Designing a minibinder against Hsp20

The target is Hsp20, a small heat shock protein from Bacillota.

Target sequence: MLSLTSWNPYGEFARMAEEQRHMRFPDSPFLDMKGQPYDRMPGPTVDIHETEKEVLVSAEIPGANPDELDITVDDMQITISGEIKRRADRERDGYRMVERRYGRFSRTVPLPVEVKPDEAWADYHHGVLEVRINKVENGRIRSRKLKVNTQQH

The starting design is a 69-residue minibinder with three helices: SNYYYGGMPKEEFQRMFEKLYSEYLKNRGKFKSKKEIFKEFFQFARENGLTEDQLLFLVVRLVQELRKQ

Computed backbone of the complex, before any changes:
């Protein structure tokens, strides 16, 4: 019996999801829940890294104005929203090829552990948004309480 | 309160999670690899009209729940 408890679902999921996207069928159920296929208008791509004390989220958002990014951290998820705007000084009928993605985006991803939303920091540099969020460190506190209980006879 | 999680109301997420968890437990002795498990998870998403992100939320929750045991 395979055990999932040692699993990193984020890494394996990303790889398996990419394999599923190569099977772009018109009747995919993924289209009905969000109104868009994942590969047409994804929100930003993200990495999630977990340390002992923090969760680190890196999101690729090239061309964003950091003052217009909206980052909402909840206890178990993070939402990154914003808008990539076309240049206002360019005539629309002058475009010959348009491959950049423009418009509003919003993406919500699960965090691997519970975090403290009030202890979060965000930087944007070189088109990458980096968010650092402190974890709820209940495990160490609970371990210390267990040690105290073992001193009773 | 009505908290949203994974792009759906919390109650809907919980129902969907319980369905996934039940199906996983029913079939766990049959899986021969992690890849086979993921194929079943993606099939679950297709059958229930879930996005990839919604499935990710459910799978993360599943792993967390299993680690509690």
């Amino acid at each position: 019996m395979l055990s999932l408890t040692s699993w990193n679902p984020y890494g394996e999921f990303a790889r398996m999801a990419e394999e599923q996207r190569h099977m772009r069928f018109p009747d995919s159920p993924f289209l009905d829940m969000k109104g868009q296929p994942y590969d047409r208008m994804p929100g930003p791509t993200v990495d999630i890294h977990e340390t002992e004390k923090e969760v680190l989220v890196s999101a690729e958002i090239p061309g964003a104005n950091p003052d217009e990014l909206d980052i909402t951290v909840d206890d178990m998820q993070i939402t990154i929203s914003g808008e990539i705007k076309r240049r206002a000084d360019r005539e629309r009928d002058g475009y010959r090829m348009v491959e950049r993605r423009y418009g509003r985006f919003s993406r919500t991803v699960p965090l691997p552990v519970e975090v403290k939303p009030d202890e979060a920091w965000a930087d944007y540099h070189h088109g990458v948004l980096e968010v650092r969020i402190n974890k709820v460190e209940n495990g160490r506190i609970r371990s210390r309480k267990l040690k105290v209980n073992t001193q009773q006879h | 309160s009505n908290y949203y999680y994974g792009g759906m109301p919390k109650e809907e997420f919980q129902r969907m999670f319980e369905k996934l968890y039940s199906e996983y437990l029913k079939n766990r002795g049959k899986f021969k690899s992690k890849k086979e498990i993921f194929k079943e998870f993606f099939q679950f998403a297709r059958e229930n009209g879930l996005t990839e992100d919604q499935l990710l939320f459910l799978v993360v929750r599943l792993v967390q729940e299993l680690r509690k045991q």

The site takes in the target's N-terminal tail (M1 to W7), the helical stretch after it, and a patch of strands and loops around Q77 and P110. All structures and binding outcomes here are predicted by computer, and none is measured. Every edit is to the binder, and each variant is compared with the parent sequence, meaning the best design so far.

1. Binder Y5, in the opening loop, rests against target M76 and Q77. If we make Y5T, do we lose predicted affinity? Result: Yes, predicted affinity falls, and the parent sequence stays. The variant has no reliably modelled position on the target. Threonine is probably too short to cover the surface that the tyrosine ring does.

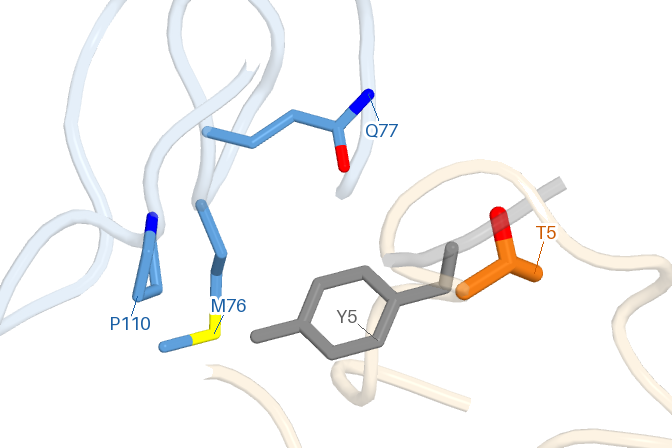
Y5T beside target M76, Q77 and P110, with the old side chain in gray, the new one in orange and target residues in blue. These views use one predicted model apiece and draw its polar contacts as dashes; the text counts only contacts that most of the models share.

2. This variant combines Y5H, T51L, F57Y and L66V. Besides the Y5 contacts, binder T51 grazes target F30 and M33, while on helix 3, F57 lies against target Q77 and T108 to P110, and L66 meets target L4. Suppose we can afford only variants that improve predicted binding: does this one qualify? Result: It doesn't; predicted binding goes down. Its placement is uncertain, and no edit can be singled out, though losing Y5 is already known to carry a predicted cost.

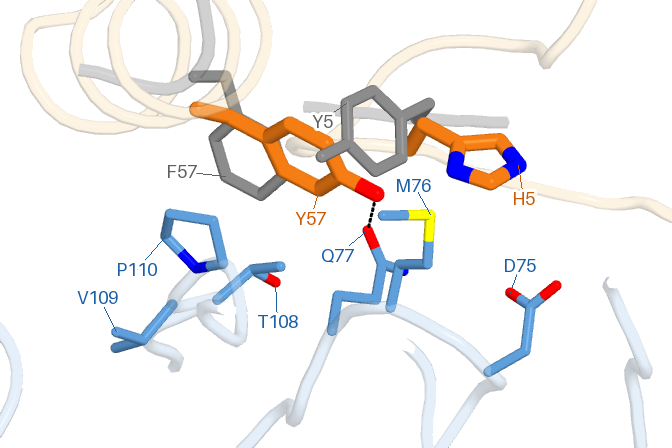
F57Y and Y5H near target M76, Q77 and T108 to P110.

3. Binder Y3 has no lasting contact, K32 brushes target L2, L56 on helix 3 nestles against target Y10, F13 and P110, and L66 meets target L4. Is the predicted effect of Y3Q, K32R, L56Y and L66V on affinity positive, negative, or null? Result: Negative, with no dependable model of the complex. Tyrosine may crowd the space around position 56, but L66V, shared with variant 2, is also a suspect.

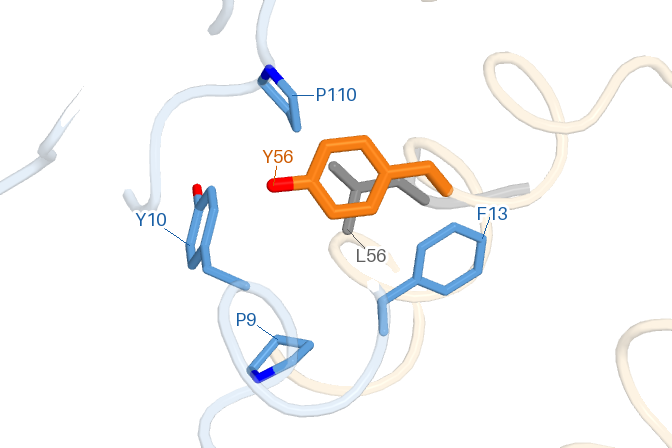
L56Y among target P9, Y10, F13 and P110.

4. Binder V60, on helix 3, sits against target Y10 and P110. Does V60F cost us predicted affinity? Result: Yes, predicted affinity falls, and the binder finds no convincing placement. Both side chains are hydrophobic, so size is the likely problem: a phenyl ring may not fit where valine does.

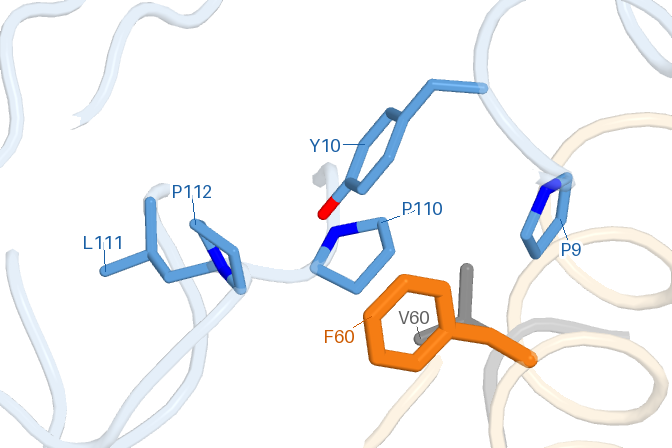
V60F near target P9, Y10 and P110 to P112.

5. On helix 2, binder K34 touches target W7, and F38 touches target W7, E12, F13 and M16. On helix 3, F57 covers target Q77 and T108 to P110, and Q64 hydrogen-bonds to the backbone of target P112. Does combining K34H, F38L, F57I and Q64R qualify as an improvement? Result: It qualifies; predicted binding goes up by a large margin, and this becomes the parent sequence. H34 keeps target W7, adds target L2 and hydrogen-bonds to the backbone of target S3. L38 retains the old partners with less bulk, and I57 narrows its contact to target T108 and P110. R64 bonds to the backbone of target D75 and L111 and lies against target V113. Arginine's long reach and hydrogen-bond donors plausibly suit these loops, but this variant cannot divide the credit.

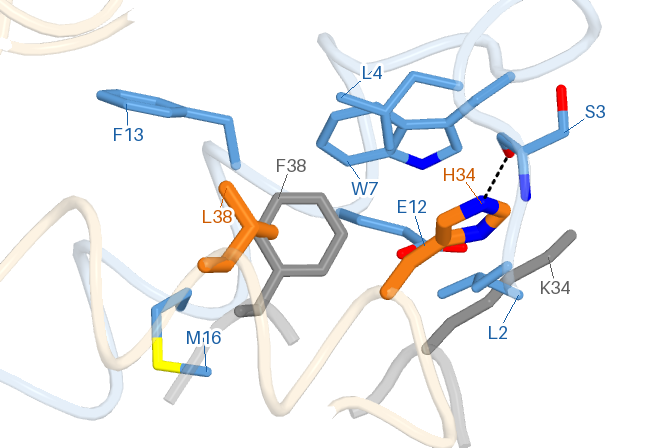
F38L and K34H beside target L2, S3, W7, E12, F13 and M16.

6. Binder Y4 makes a backbone hydrogen bond to target Q77, H34 holds target L2, S3 and W7, K39 touches target M16, and Q43 has no regular partner. Is the predicted effect of Y4N, H34K, K39R and Q43K positive, negative, or null? Result: Negative. N4 bonds through its backbone to target T108 instead, and K34 keeps only target W7. R39 still touches target M16, and K43 stays free. The looser hold on the target's tail is one possible cause.

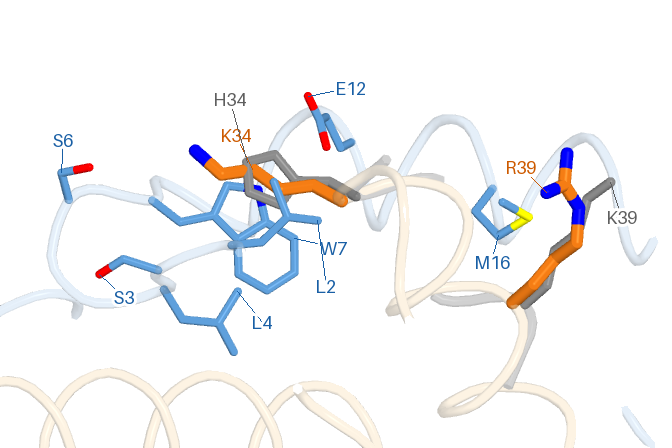
H34K and K39R near target L2, S3, W7 and M16.

7. Binder L38 contacts target W7, E12, F13 and M16. If we make L38I, do we lose predicted affinity? Result: Yes, predicted affinity falls. I38 keeps the hydrophobic partners but misses target E12, and the salt bridge from binder K35 to target E19 disappears. Since the two side chains are isomers, shape seems to matter: branching next to the backbone may fit less well here.

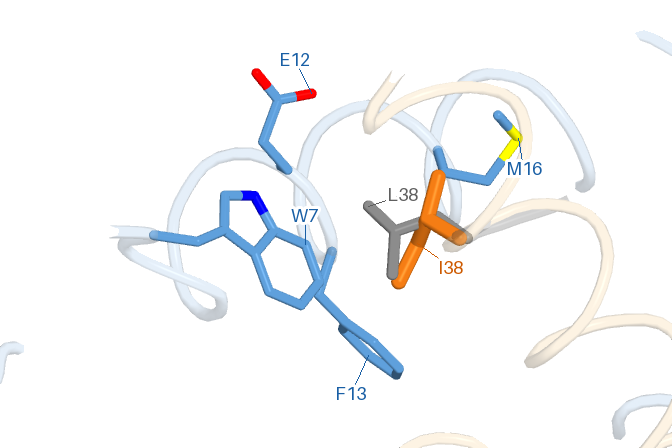
L38I against target W7, E12, F13 and M16.

8. Binder H34 touches target L2 and W7 and bonds to the backbone of target S3. Does H34K alone qualify as an improvement? Result: It doesn't; predicted binding goes down. As in variant 6, lysine retains only target W7. This isolates a benefit of histidine, whose compact ring can apparently both lie against the tail and hydrogen-bond to it.

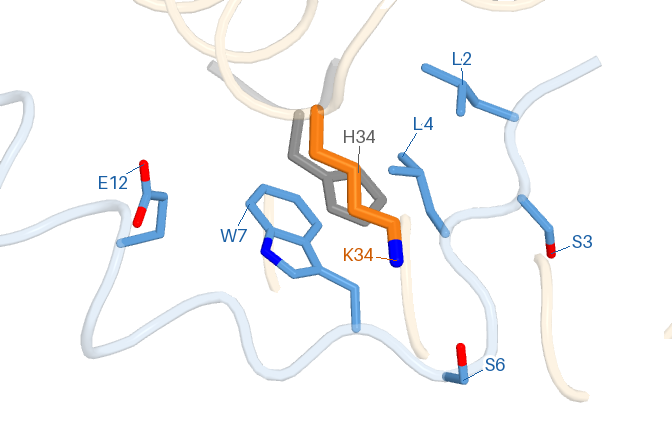
H34K beside target L2, S3, L4 and W7.

9. Binder E52, early in helix 3, forms a salt bridge with target R21 and touches target M33. Is the predicted effect of E52M positive, negative, or null? Result: Strongly negative. M52 contacts target F13 but cannot form the salt bridge. Binder K35 also loses target E19, and binder F42 loses target A17 and M33. The charge pair may help hold this side of the interface in register.

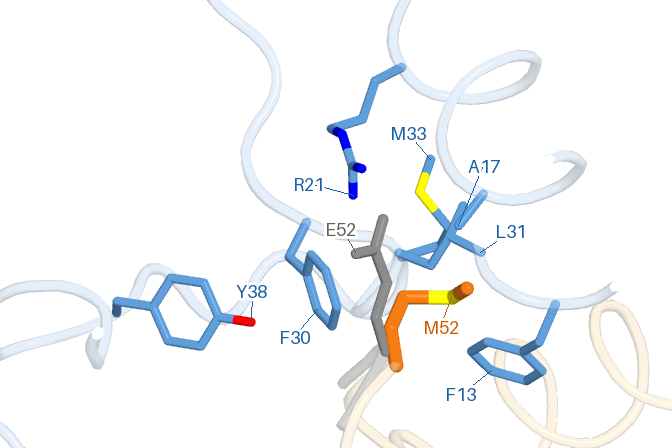
E52M near target F13, A17, R21 and M33.

10. Binder A45, on helix 2, leans on target M33. If we make A45G, do we lose predicted affinity? Result: No, we gain it, and this becomes the parent sequence. G45 only skims target M33. Elsewhere, binder R64 picks up target M76, while binder F13 loses it and binder L62 loses target L4. The same shifts accompany the decline in variant 8, so the contacts do not explain this gain.

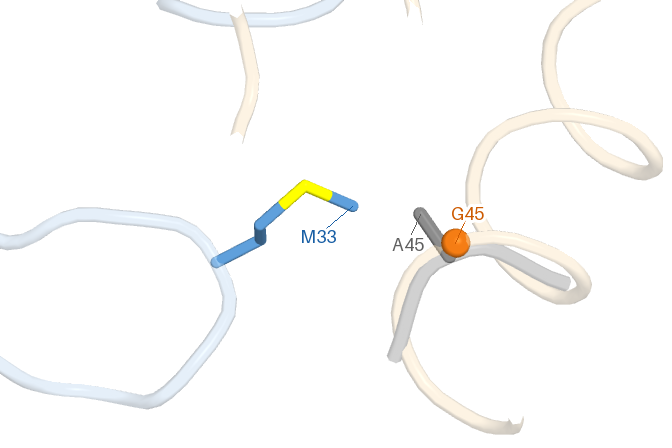
A45G beside target M33.

11. Binder R28, on helix 1, touches target M1; L38 meets target W7, E12, F13 and M16; and L50 grazes target M33. R64 bonds to the backbone of target D75 and L111 and lies along target M76, V113 and E114. Does combining R28L, L38Q, L50F and R64Q qualify as an improvement? Result: It doesn't; predicted binding drops sharply, and the complex cannot be modelled with confidence. Glutamine may be too polar at 38 and too short at 64, though neither edit is isolated.

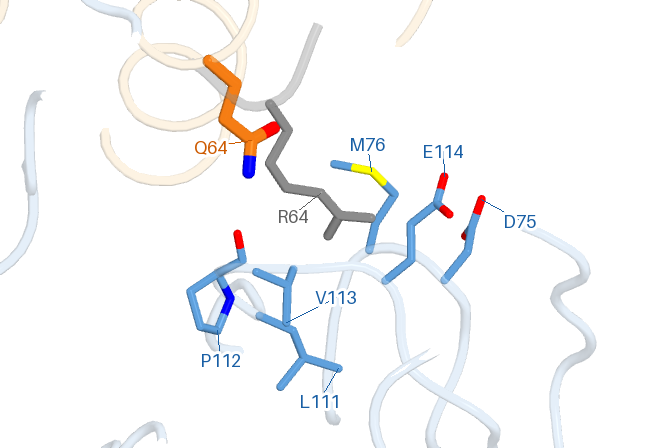
R64Q, laid onto the parent sequence's pose, near target D75, M76 and L111 to E114.

12. Binder Y5 rests on target M76 and Q77, H34 holds the target's tail, K39 touches target M16, and E52 pairs with target R21. Is the predicted effect of Y5Q, H34L, K39Q and E52I positive, negative, or null? Result: Strongly negative, with no trustworthy placement. Positions 5, 34 and 52 have each proved sensitive to a single edit, so several losses may be adding up.

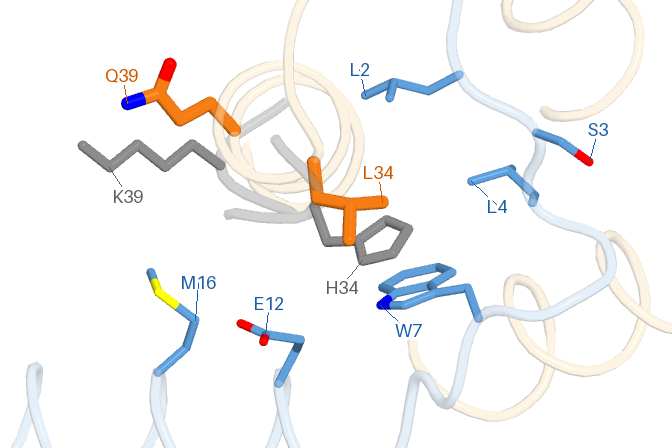
H34L and K39Q near target L2, S3, W7 and M16.

13. Binder Y5 covers target M76 and Q77, D53 forms a salt bridge with target R107, L56 meets target Y10, F13 and P110, and K68 brushes target E114. If we make Y5L, D53L, L56W and K68L, do we lose predicted affinity? Result: Yes, predicted affinity falls steeply, and the binder shifts on the target. L5 keeps only target M76, L53 trades the salt bridge for contact with target T108, and L68 has no stable partner. W56 adds target V109 and a bond to the backbone of target P9, but binder R64 loses its bond to target D75. The bulky tryptophan or the missing charge could be responsible.

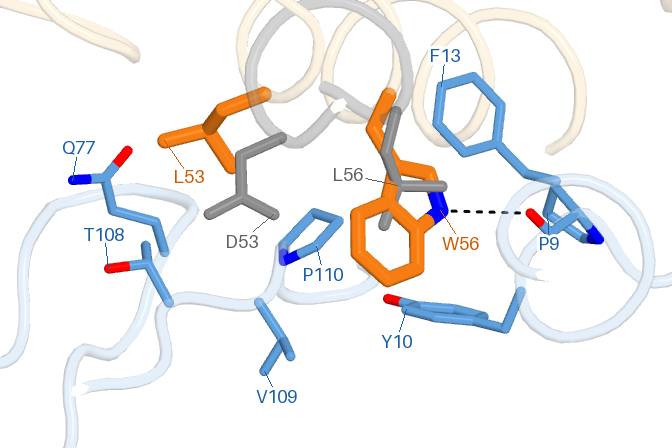
L56W and D53L near target P9, Y10, F13 and T108 to P110.

14. Binder Y4 bonds through its backbone to target Q77, G6 skims target Q77 and T108, L56 meets target Y10, F13 and P110, and V63 touches target W7. Does combining Y4Q, G6S, L56F and V63K qualify as an improvement? Result: It doesn't; predicted binding goes far down. Q4 and F56 keep their predecessors' partners, and S6 grazes only target T108. K63 spreads across target L4, T5, W7 and P9 and bonds to the backbone of target W7, a bond that binder R67 loses. Binder H34 also loses target L2. Lysine may be intruding on the tail, although F56 is another aromatic replacement at 56 in a weaker-predicted variant.

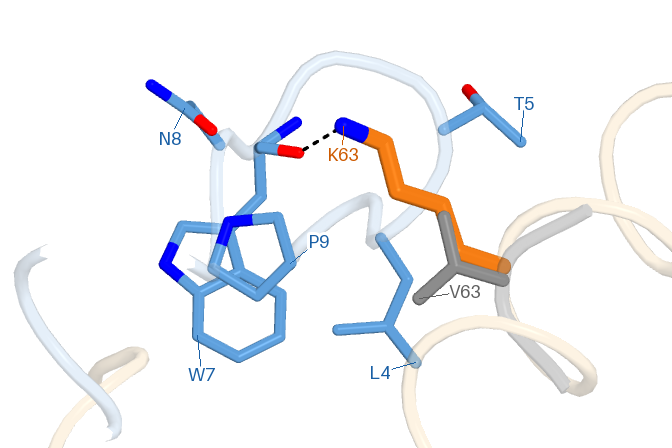
V63K beside target L4, T5, W7 and P9.

15. Binder L38 contacts target W7, E12, F13 and M16, and V59 also touches target W7. R46 hydrogen-bonds to target Q20 and touches target M33, but sits near the like charge of target R24. L50 grazes target M33. Is the predicted effect of L38Q, R46K, L50Y and V59T positive, negative, or null? Result: Strongly negative. Q38 hydrogen-bonds to target W7 and the backbone of target P9 but leaves target M16. T59 turns to target P9 and F13, while K46 and Y50 make no lasting contact. As in variant 11, a polar side chain at 38 may suit this largely hydrophobic surface poorly, though the other edits could contribute.

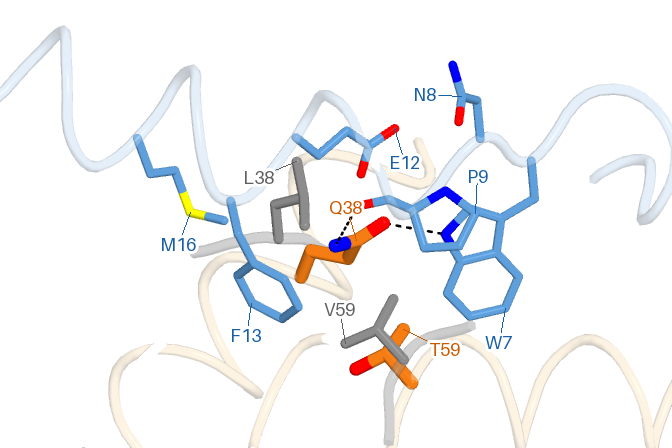
L38Q and V59T near target W7, P9, E12, F13 and M16.

16. Binder L66, late in helix 3, lies against target L4. If we make L66M, do we lose predicted affinity? Result: No, predicted affinity is about the same, and the parent sequence stays. M66 also meets target L4, so a hydrophobic side chain of similar size appears to serve equally well.

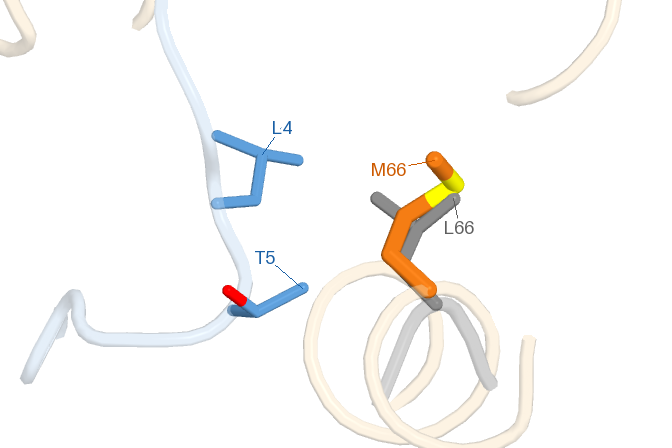
L66M beside target L4 and T5.

The best design is variant 10, which carries K34H, F38L, A45G, F57I and Q64R. Its interface is confidently modelled, and it is predicted to bind far better than the starting design.

Final sequence: SNYYYGGMPKEEFQRMFEKLYSEYLKNRGKFKSHKEILKEFFQFGRENGLTEDQLLILVVRLVRELRKQ

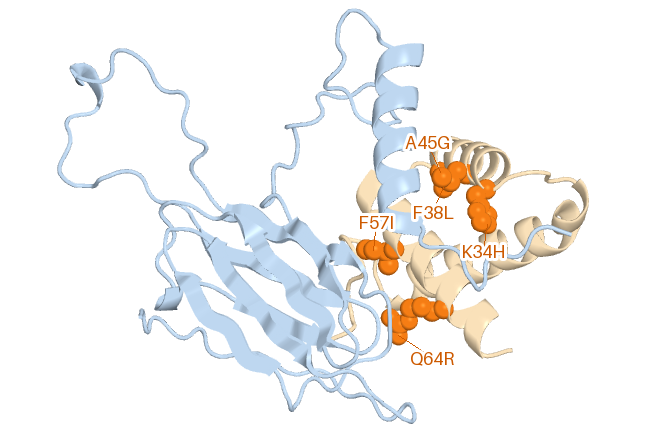
The final complex, with the target in pale blue, the binder in pale orange and the side chains that differ from the start as orange spheres.

What does this target want from a binder? The predictions favor moderately sized hydrophobic side chains against its W7, Y10, F13, M16 and P110: leucine at binder positions 38 and 56, and valine at 60. Along the target's tail they favor histidine at binder 34 and accept leucine or methionine at 66. They also favor tyrosine at binder 5 against target M76 and Q77, glutamate at 52 opposite target R21, and, for unclear reasons, glycine at 45. Binder I57 and R64 belong to the largest predicted gain, and D53 pairs with target R107, but none of these is tested alone.

The single edits argue against shrinking binder 5 to threonine, enlarging 60 to phenylalanine, using lysine at 34 or isoleucine at 38, and removing the charge at 52. Aromatic rings at 56, glutamine at 38 and lysine at 63 are more tentative things to avoid, since they appear only alongside other edits.